Side-chain swaps in a minibinder against an anti-sigma factor antagonist

The binder covers the exposed face of a target helix, together with nearby loops and the edge of a strand. The surface runs from a phenylalanine and a flat stretch of glycines, across valine and leucine side chains, to a lysine and an arginine. The target is an anti-sigma factor antagonist from unclassified Acidobacteriota, and the binder has 68 residues in two helices joined by a loop.

Target sequence: MSAPLLIRLRSAGDVTILELSGHLVFDEGDRAFREQVTSLVSAGRNRLIVDLKNVSYMDSGGVGGLVAMFLHVVKRGGRLKLLCPSERACRVLTMTQLMSVFEVFPTEEQAIASFGLPAATAAALPMKPGKPIGA

Starting binder: SSEEREEQKEEIRSFEYNVEQMEKELNEVAESRNPSDPEIKEIIRKVSEILSRFKKELAKLKEQFRRQ

A model of the two together, with the target as the first chain:
Amino acid sequence: MSAPLLIRLRSAGDVTILELSGHLVFDEGDRAFREQVTSLVSAGRNRLIVDLKNVSYMDSGGVGGLVAMFLHVVKRGGRLKLLCPSERACRVLTMTQLMSVFEVFPTEEQAIASFGLPAATAAALPMKPGKPIGA
Amino acid sequence: SSEEREEQKEEIRSFEYNVEQMEKELNEVAESRNPSDPEIKEIIRKVSEILSRFKKELAKLKEQFRRQ
């Protein structure tokens, strides 16, 4: 039995961070990811960061799901970006050549700043803590 | 082995489904966004290249499977 995909959501202003843990694979993990992204977009959240730190395995279905959801967000005028702080997770993206499609960042601060929230002056701007996802 | 062949078959089906979903979403971007927008044009170009590579890889997998 494969490990399930767990998704935790956090907010940093208009930016939503999806923390993925486990296996991003066809069928269950990929389905869970797709459902979460489409739900966020439908709710008006279209500035997304997918955090791959704890993704231990990804197959061709998971890669396909990432690209499909990237396009889904673009369709709605937003962007889906990747946070890839470990060499292991980054290696998968490099080997599949997905680096050309996605903006990929090694730190959360850089990923958030890419949406126009300046990292160098973050302390000078009003900041709201990320909201945990309720039950 | 029979188990290996069945796993290959399922992998091909999974890959095929994801290629179809990527193509569907790409077409919808082209229909819903301004194709003259340089950022949208670049996204379509890049994803079209990946989609083309994925289709070629899928065709290779299907051919290898058929020959075995």

Every structure and every effect on binding here is computed, not measured. Each design is made from the reference, the best binder so far, and compared with it. All swaps are in the binder.

Design 1 pairs S32L with F54K, and the predicted binding call is a gain. At the end of the first helix, Ser32 only grazes target Lys75, whereas Leu32 rests against it. In the second helix, Phe54 lies on target Val63, while Lys54 finds no steady partner. Binder Arg33 also trades a hydrogen bond to the backbone of target Val74 for packing on that residue, and moves away from the like charge of target Arg79. Better packing around the loop may explain the gain, but neither swap is isolated. This design becomes the reference.

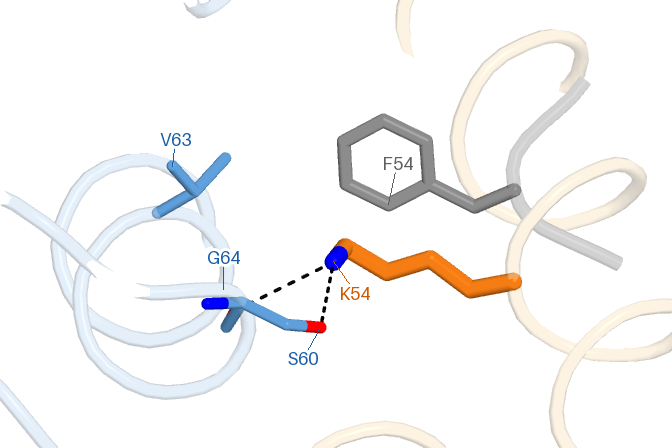
F54K near target Ser60, Val63 and Gly64, with the old side chain gray, the new one orange and target residues blue. These views use one predicted model apiece and draw its polar contacts as dashes; some don't hold up in repeat predictions, and the text doesn't count them.

Design 2 makes R33L, and its predicted binding trails the reference by far. From the loop, Arg33 lies against target Val74 and Lys75 and hydrogen-bonds to the Lys75 backbone. Leucine keeps the packing, but its side chain cannot donate that bond. Binder Glu25 also loses its hydrogen bond to target His72, so lost polar contacts are the likely cost.

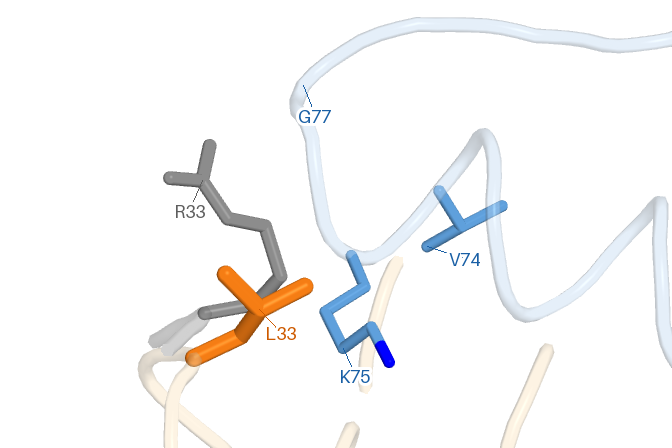
R33L beside target Val74, Lys75 and Gly77.

With V29I and E39D in design 3, the modelled interaction is badly undermined. In the first helix, Ile29 meets the same target residues as Val29: Leu71, Val74 and Lys75. In the second, Glu39 forms a salt bridge with target Arg79, which Asp39, one carbon shorter, hardly reaches. The missing bridge is a plausible cause, though extra bulk at position 29 may contribute.

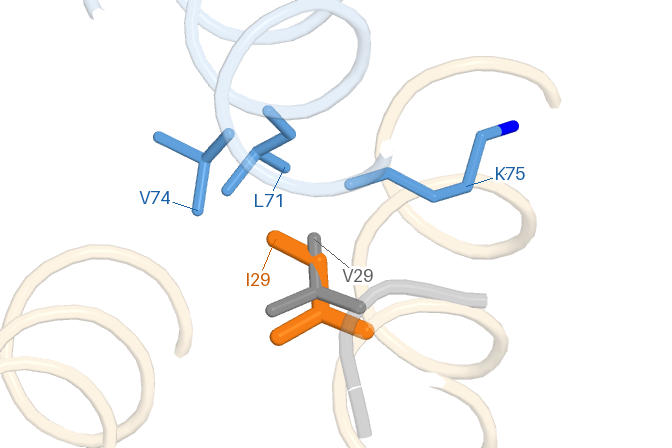
V29I among target Leu71, Val74 and Lys75.

For K54D, design 4, the computed binding call is essentially no change. Neither lysine nor aspartate holds a steady target contact in these models, which probably explains why reversing the charge matters so little. The reference keeps Lys54.

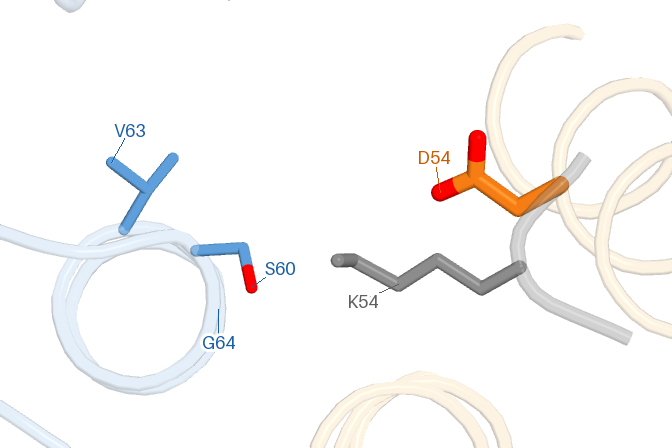
K54D with target Ser60, Val63 and Gly64.

Design 5 carries E28V, and its expected binding falls far behind the reference. Glu28, in the first helix, both leans on target Lys75 and pairs with its charge. Valine still touches the lysine but cannot form the salt bridge, and binder Leu32 loses its contact there too. Nonpolar contact alone seems a poor substitute.

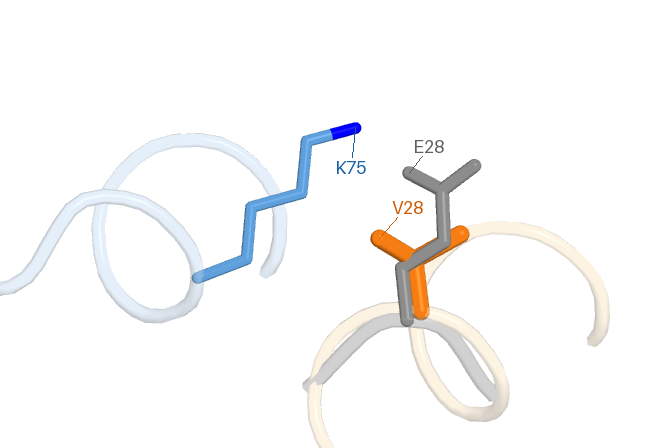
E28V next to target Lys75.

Due to V29F and R33N together in design 6, the predicted interaction is severely weakened. The binder cannot be placed reliably, so there are no new contacts to read. A phenyl ring may overfill the space Val29 occupies among target Leu71, Val74 and Lys75, and asparagine may be too short to replace Arg33 against the last two.

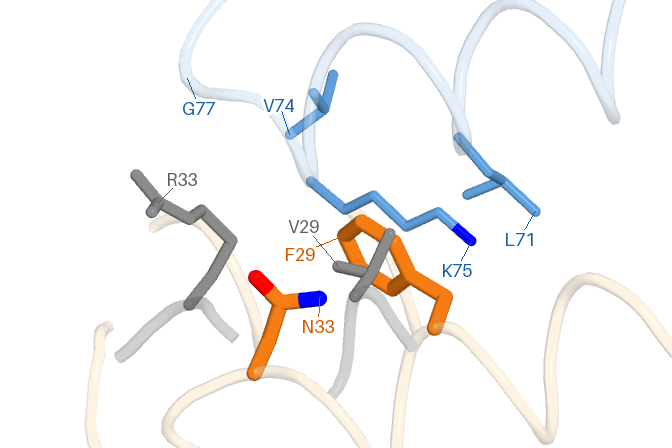
V29F and R33N with target Leu71, Val74, Lys75 and Gly77.

Design 7 combines L26P and R53M, and the predicted call is a large loss. In the reference, Leu26 sits on target Leu71, and Arg53 in the second helix just brushes target Gln97. The variant's position on the target is uncertain. Proline lacks a backbone amide hydrogen and probably disrupts the first helix, although its effect cannot be separated from that of R53M.

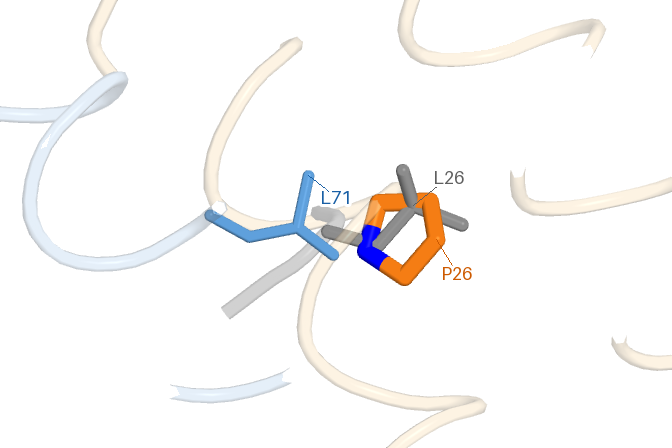
L26P beside target Leu71.

Design 8 has E28K and I40L, and its modelled binding lags far behind the reference. Lys28 still touches target Lys75, but a like charge replaces the salt bridge. Binder Glu25 also loses its bridge to that lysine, and binder Arg33 comes off target Val74 and Lys75. In the second helix, Ile40 skims target Val74 and Arg79, and Leu40 only Val74. The charge reversal looks the likelier cause.

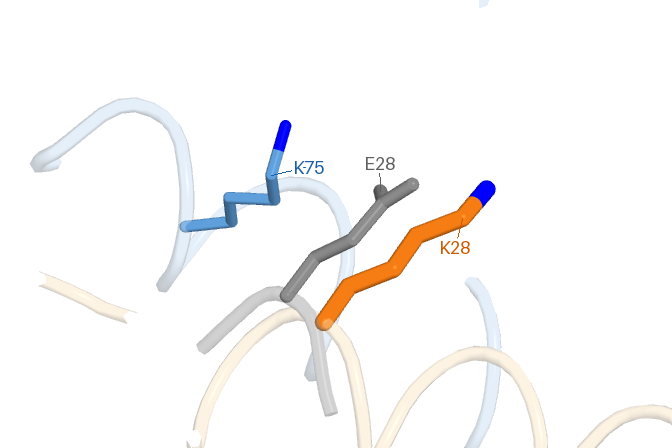
E28K next to target Lys75.

With E39M in design 9, the computed interaction is undermined. Methionine is long enough to lie along target Arg79 as Glu39 does, but it has no charge for the salt bridge. Taken with Asp39 in design 3, this suggests that the position needs both reach and negative charge.

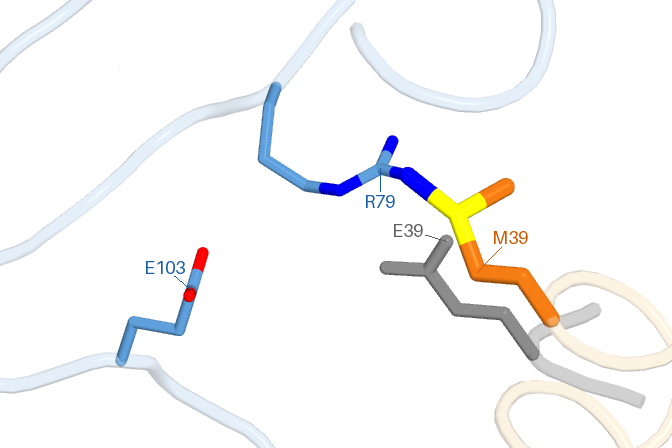
E39M with target Arg79 and Glu103.

The predicted binding call for E28W, design 10, is a loss. Tryptophan keeps contact with target Lys75 and gives up the salt bridge. The drop is smaller than with valine, perhaps because a broad ring covers more of the lysine side chain.

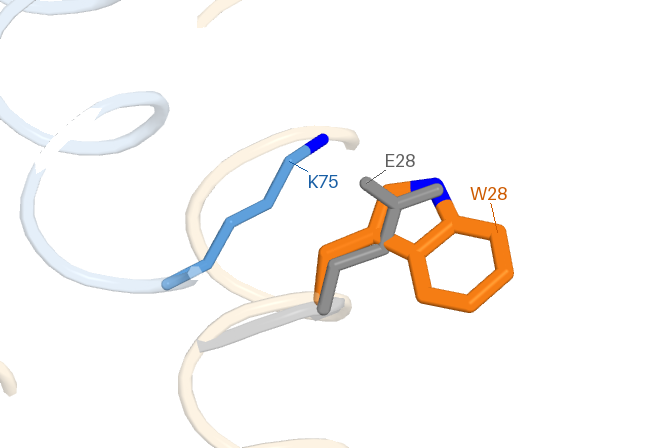
E28W beside target Lys75.

Design 11 makes L26V, and its expected binding resembles that of the reference. The shorter valine scarcely reaches target Leu71, where leucine packs, so that contact appears to contribute little. Leu26 stays in the reference.

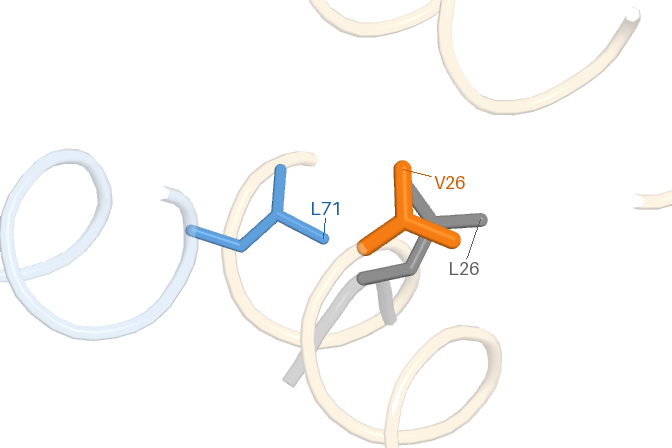
L26V near target Leu71.

Due to E25I in design 12, the modelled interaction is greatly weakened. Glu25, in the first helix, lies across target Ala68, Leu71 and His72, with a hydrogen bond to His72 and a salt bridge to Lys75. Isoleucine retains only Ala68 and Leu71, and binder Arg33 slips off target Val74. Glutamate apparently suits this boundary because its carbons cover the nonpolar side while its carboxylate serves the polar side.

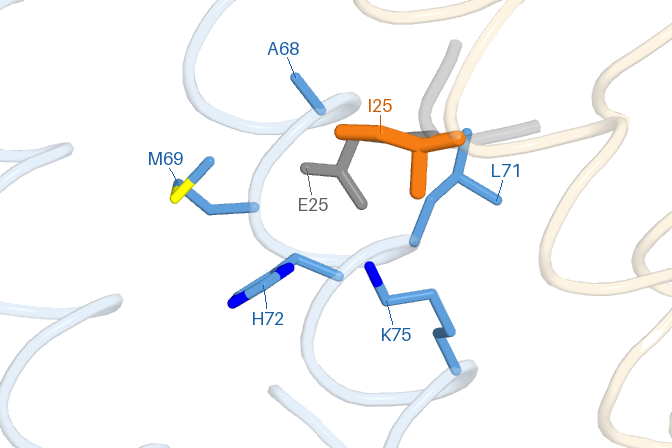
E25I with target Ala68, Met69, Leu71, His72 and Lys75.

Design 13 joins E28Y and V29Y, and the computed binding call is a large loss. No dependable bound arrangement emerges, so contacts cannot explain it. Tyrosine lacks the charge that Glu28 offers target Lys75, and a ring at position 29 may again crowd the target helix.

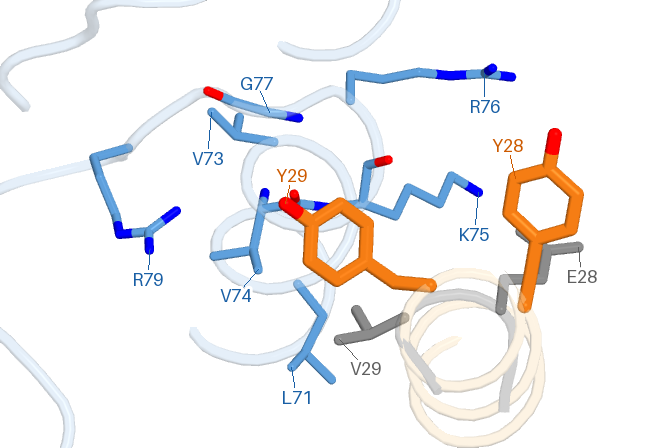
V29Y and E28Y laid onto the earlier design's pose, near target residues including Leu71, Val74, Lys75 and Arg79.

Design 14 carries E11M, and its predicted binding surpasses that of the reference. Early in the first helix, Glu11 has no lasting target contact, and Met11 only grazes target Phe26. Nearby, however, binder Phe15 and Asn18 now pack against Phe26, and binder Ser14 hydrogen-bonds to target Asp27. Replacing a negative charge with a flexible nonpolar chain may let this end of the helix settle against the aromatic and acidic loop. This design becomes the reference.

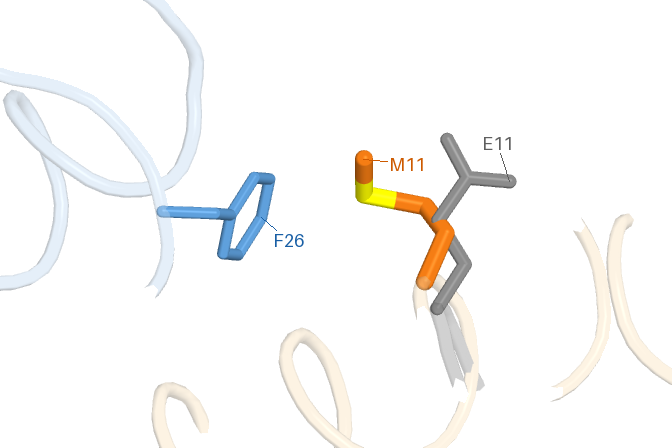
E11M near target Phe26.

With N18I and L26Y in design 15, the expected interaction is undermined. In the first helix, Asn18 lies on target Phe26, Gly61 and Gly64 and hydrogen-bonds to Asp30 and the Gly61 backbone. Isoleucine keeps only the packing on the glycines, and Tyr26 makes little of leucine's contact with target Leu71. Binder Ser14 loses its bond to target Asp27, while binder Ile50 gains contact with target Val101. Since loosening the Leu71 contact is tolerated in design 11, the lost hydrogen bonds seem the better explanation, though tyrosine's bulk may also matter.

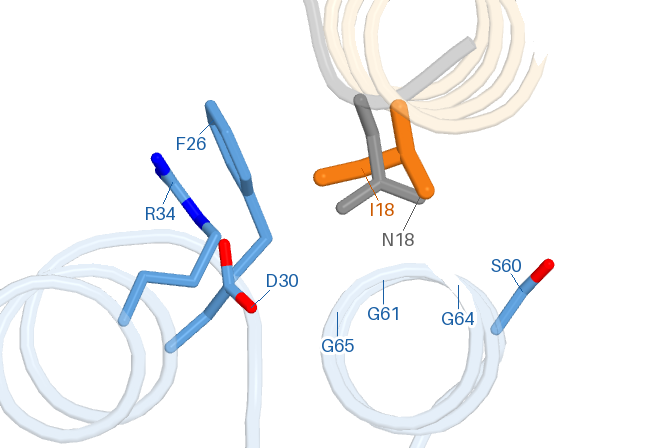
N18I with target Phe26, Asp30, Arg34, Ser60, Gly61, Gly64 and Gly65.

For I43L, design 16, the predicted binding call is a large loss. Both isomers reach from the second helix onto target Phe70 and Val74, so the local contacts do not explain it. Binder Arg33 gains a hydrogen bond to the target Val74 backbone, but the distant contacts of binder Ser14, Phe15 and Asn18 gained in design 14 disappear. The altered branching may tilt the binder.

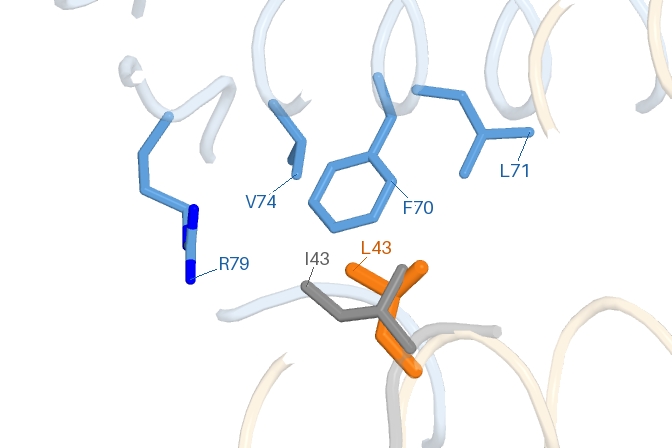
I43L among target Phe70, Leu71, Val74 and Arg79.

The best binder overall is design 14, carrying E11M, S32L and F54K. Its predicted binding is far better than that of the start, and its interface is modelled with confidence.

Final binder: SSEEREEQKEMIRSFEYNVEQMEKELNEVAELRNPSDPEIKEIIRKVSEILSRKKKELAKLKEQFRRQ

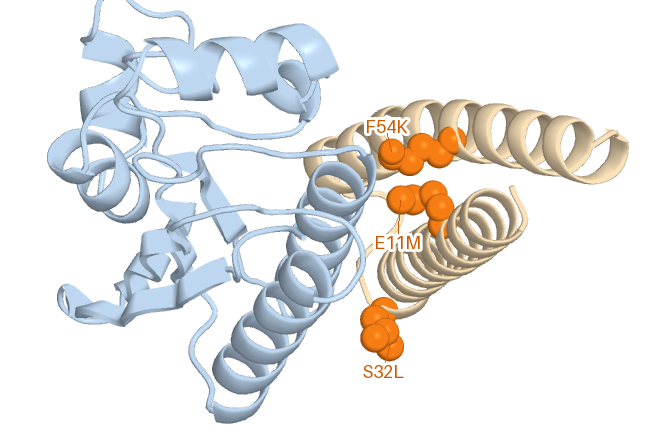
The final complex, with the target pale blue, the binder pale orange and the side chains from E11M, S32L and F54K as orange spheres.

The predictions favor a binder that meets the target's basic residues with glutamates: Glu25 and Glu28 at target Lys75, and Glu39 at target Arg79. Over the nonpolar patch of target Phe70, Leu71 and Val74, they favor the beta-branched Val29 and Ile43, with Arg33 in the adjoining loop. At the other end, they favor methionine over glutamate at binder position 11, with small hydrogen-bonding side chains, Ser14 and Asn18, facing target Asp27, Asp30 and Gly61.

Binder Leu32 and Lys54 are supported only as a pair. Lys54 hydrogen-bonds to target Ser60 in the final model, yet aspartate is tolerated there in the earlier reference, as is valine at binder position 26. The predictions argue against neutralizing the three glutamates or putting leucine at binder position 33 or 43. On the weaker evidence of paired swaps, they also disfavor shortening Glu39, reversing the charge of Glu28, aromatic rings at position 29, a nonpolar residue at 18 and proline within the first helix.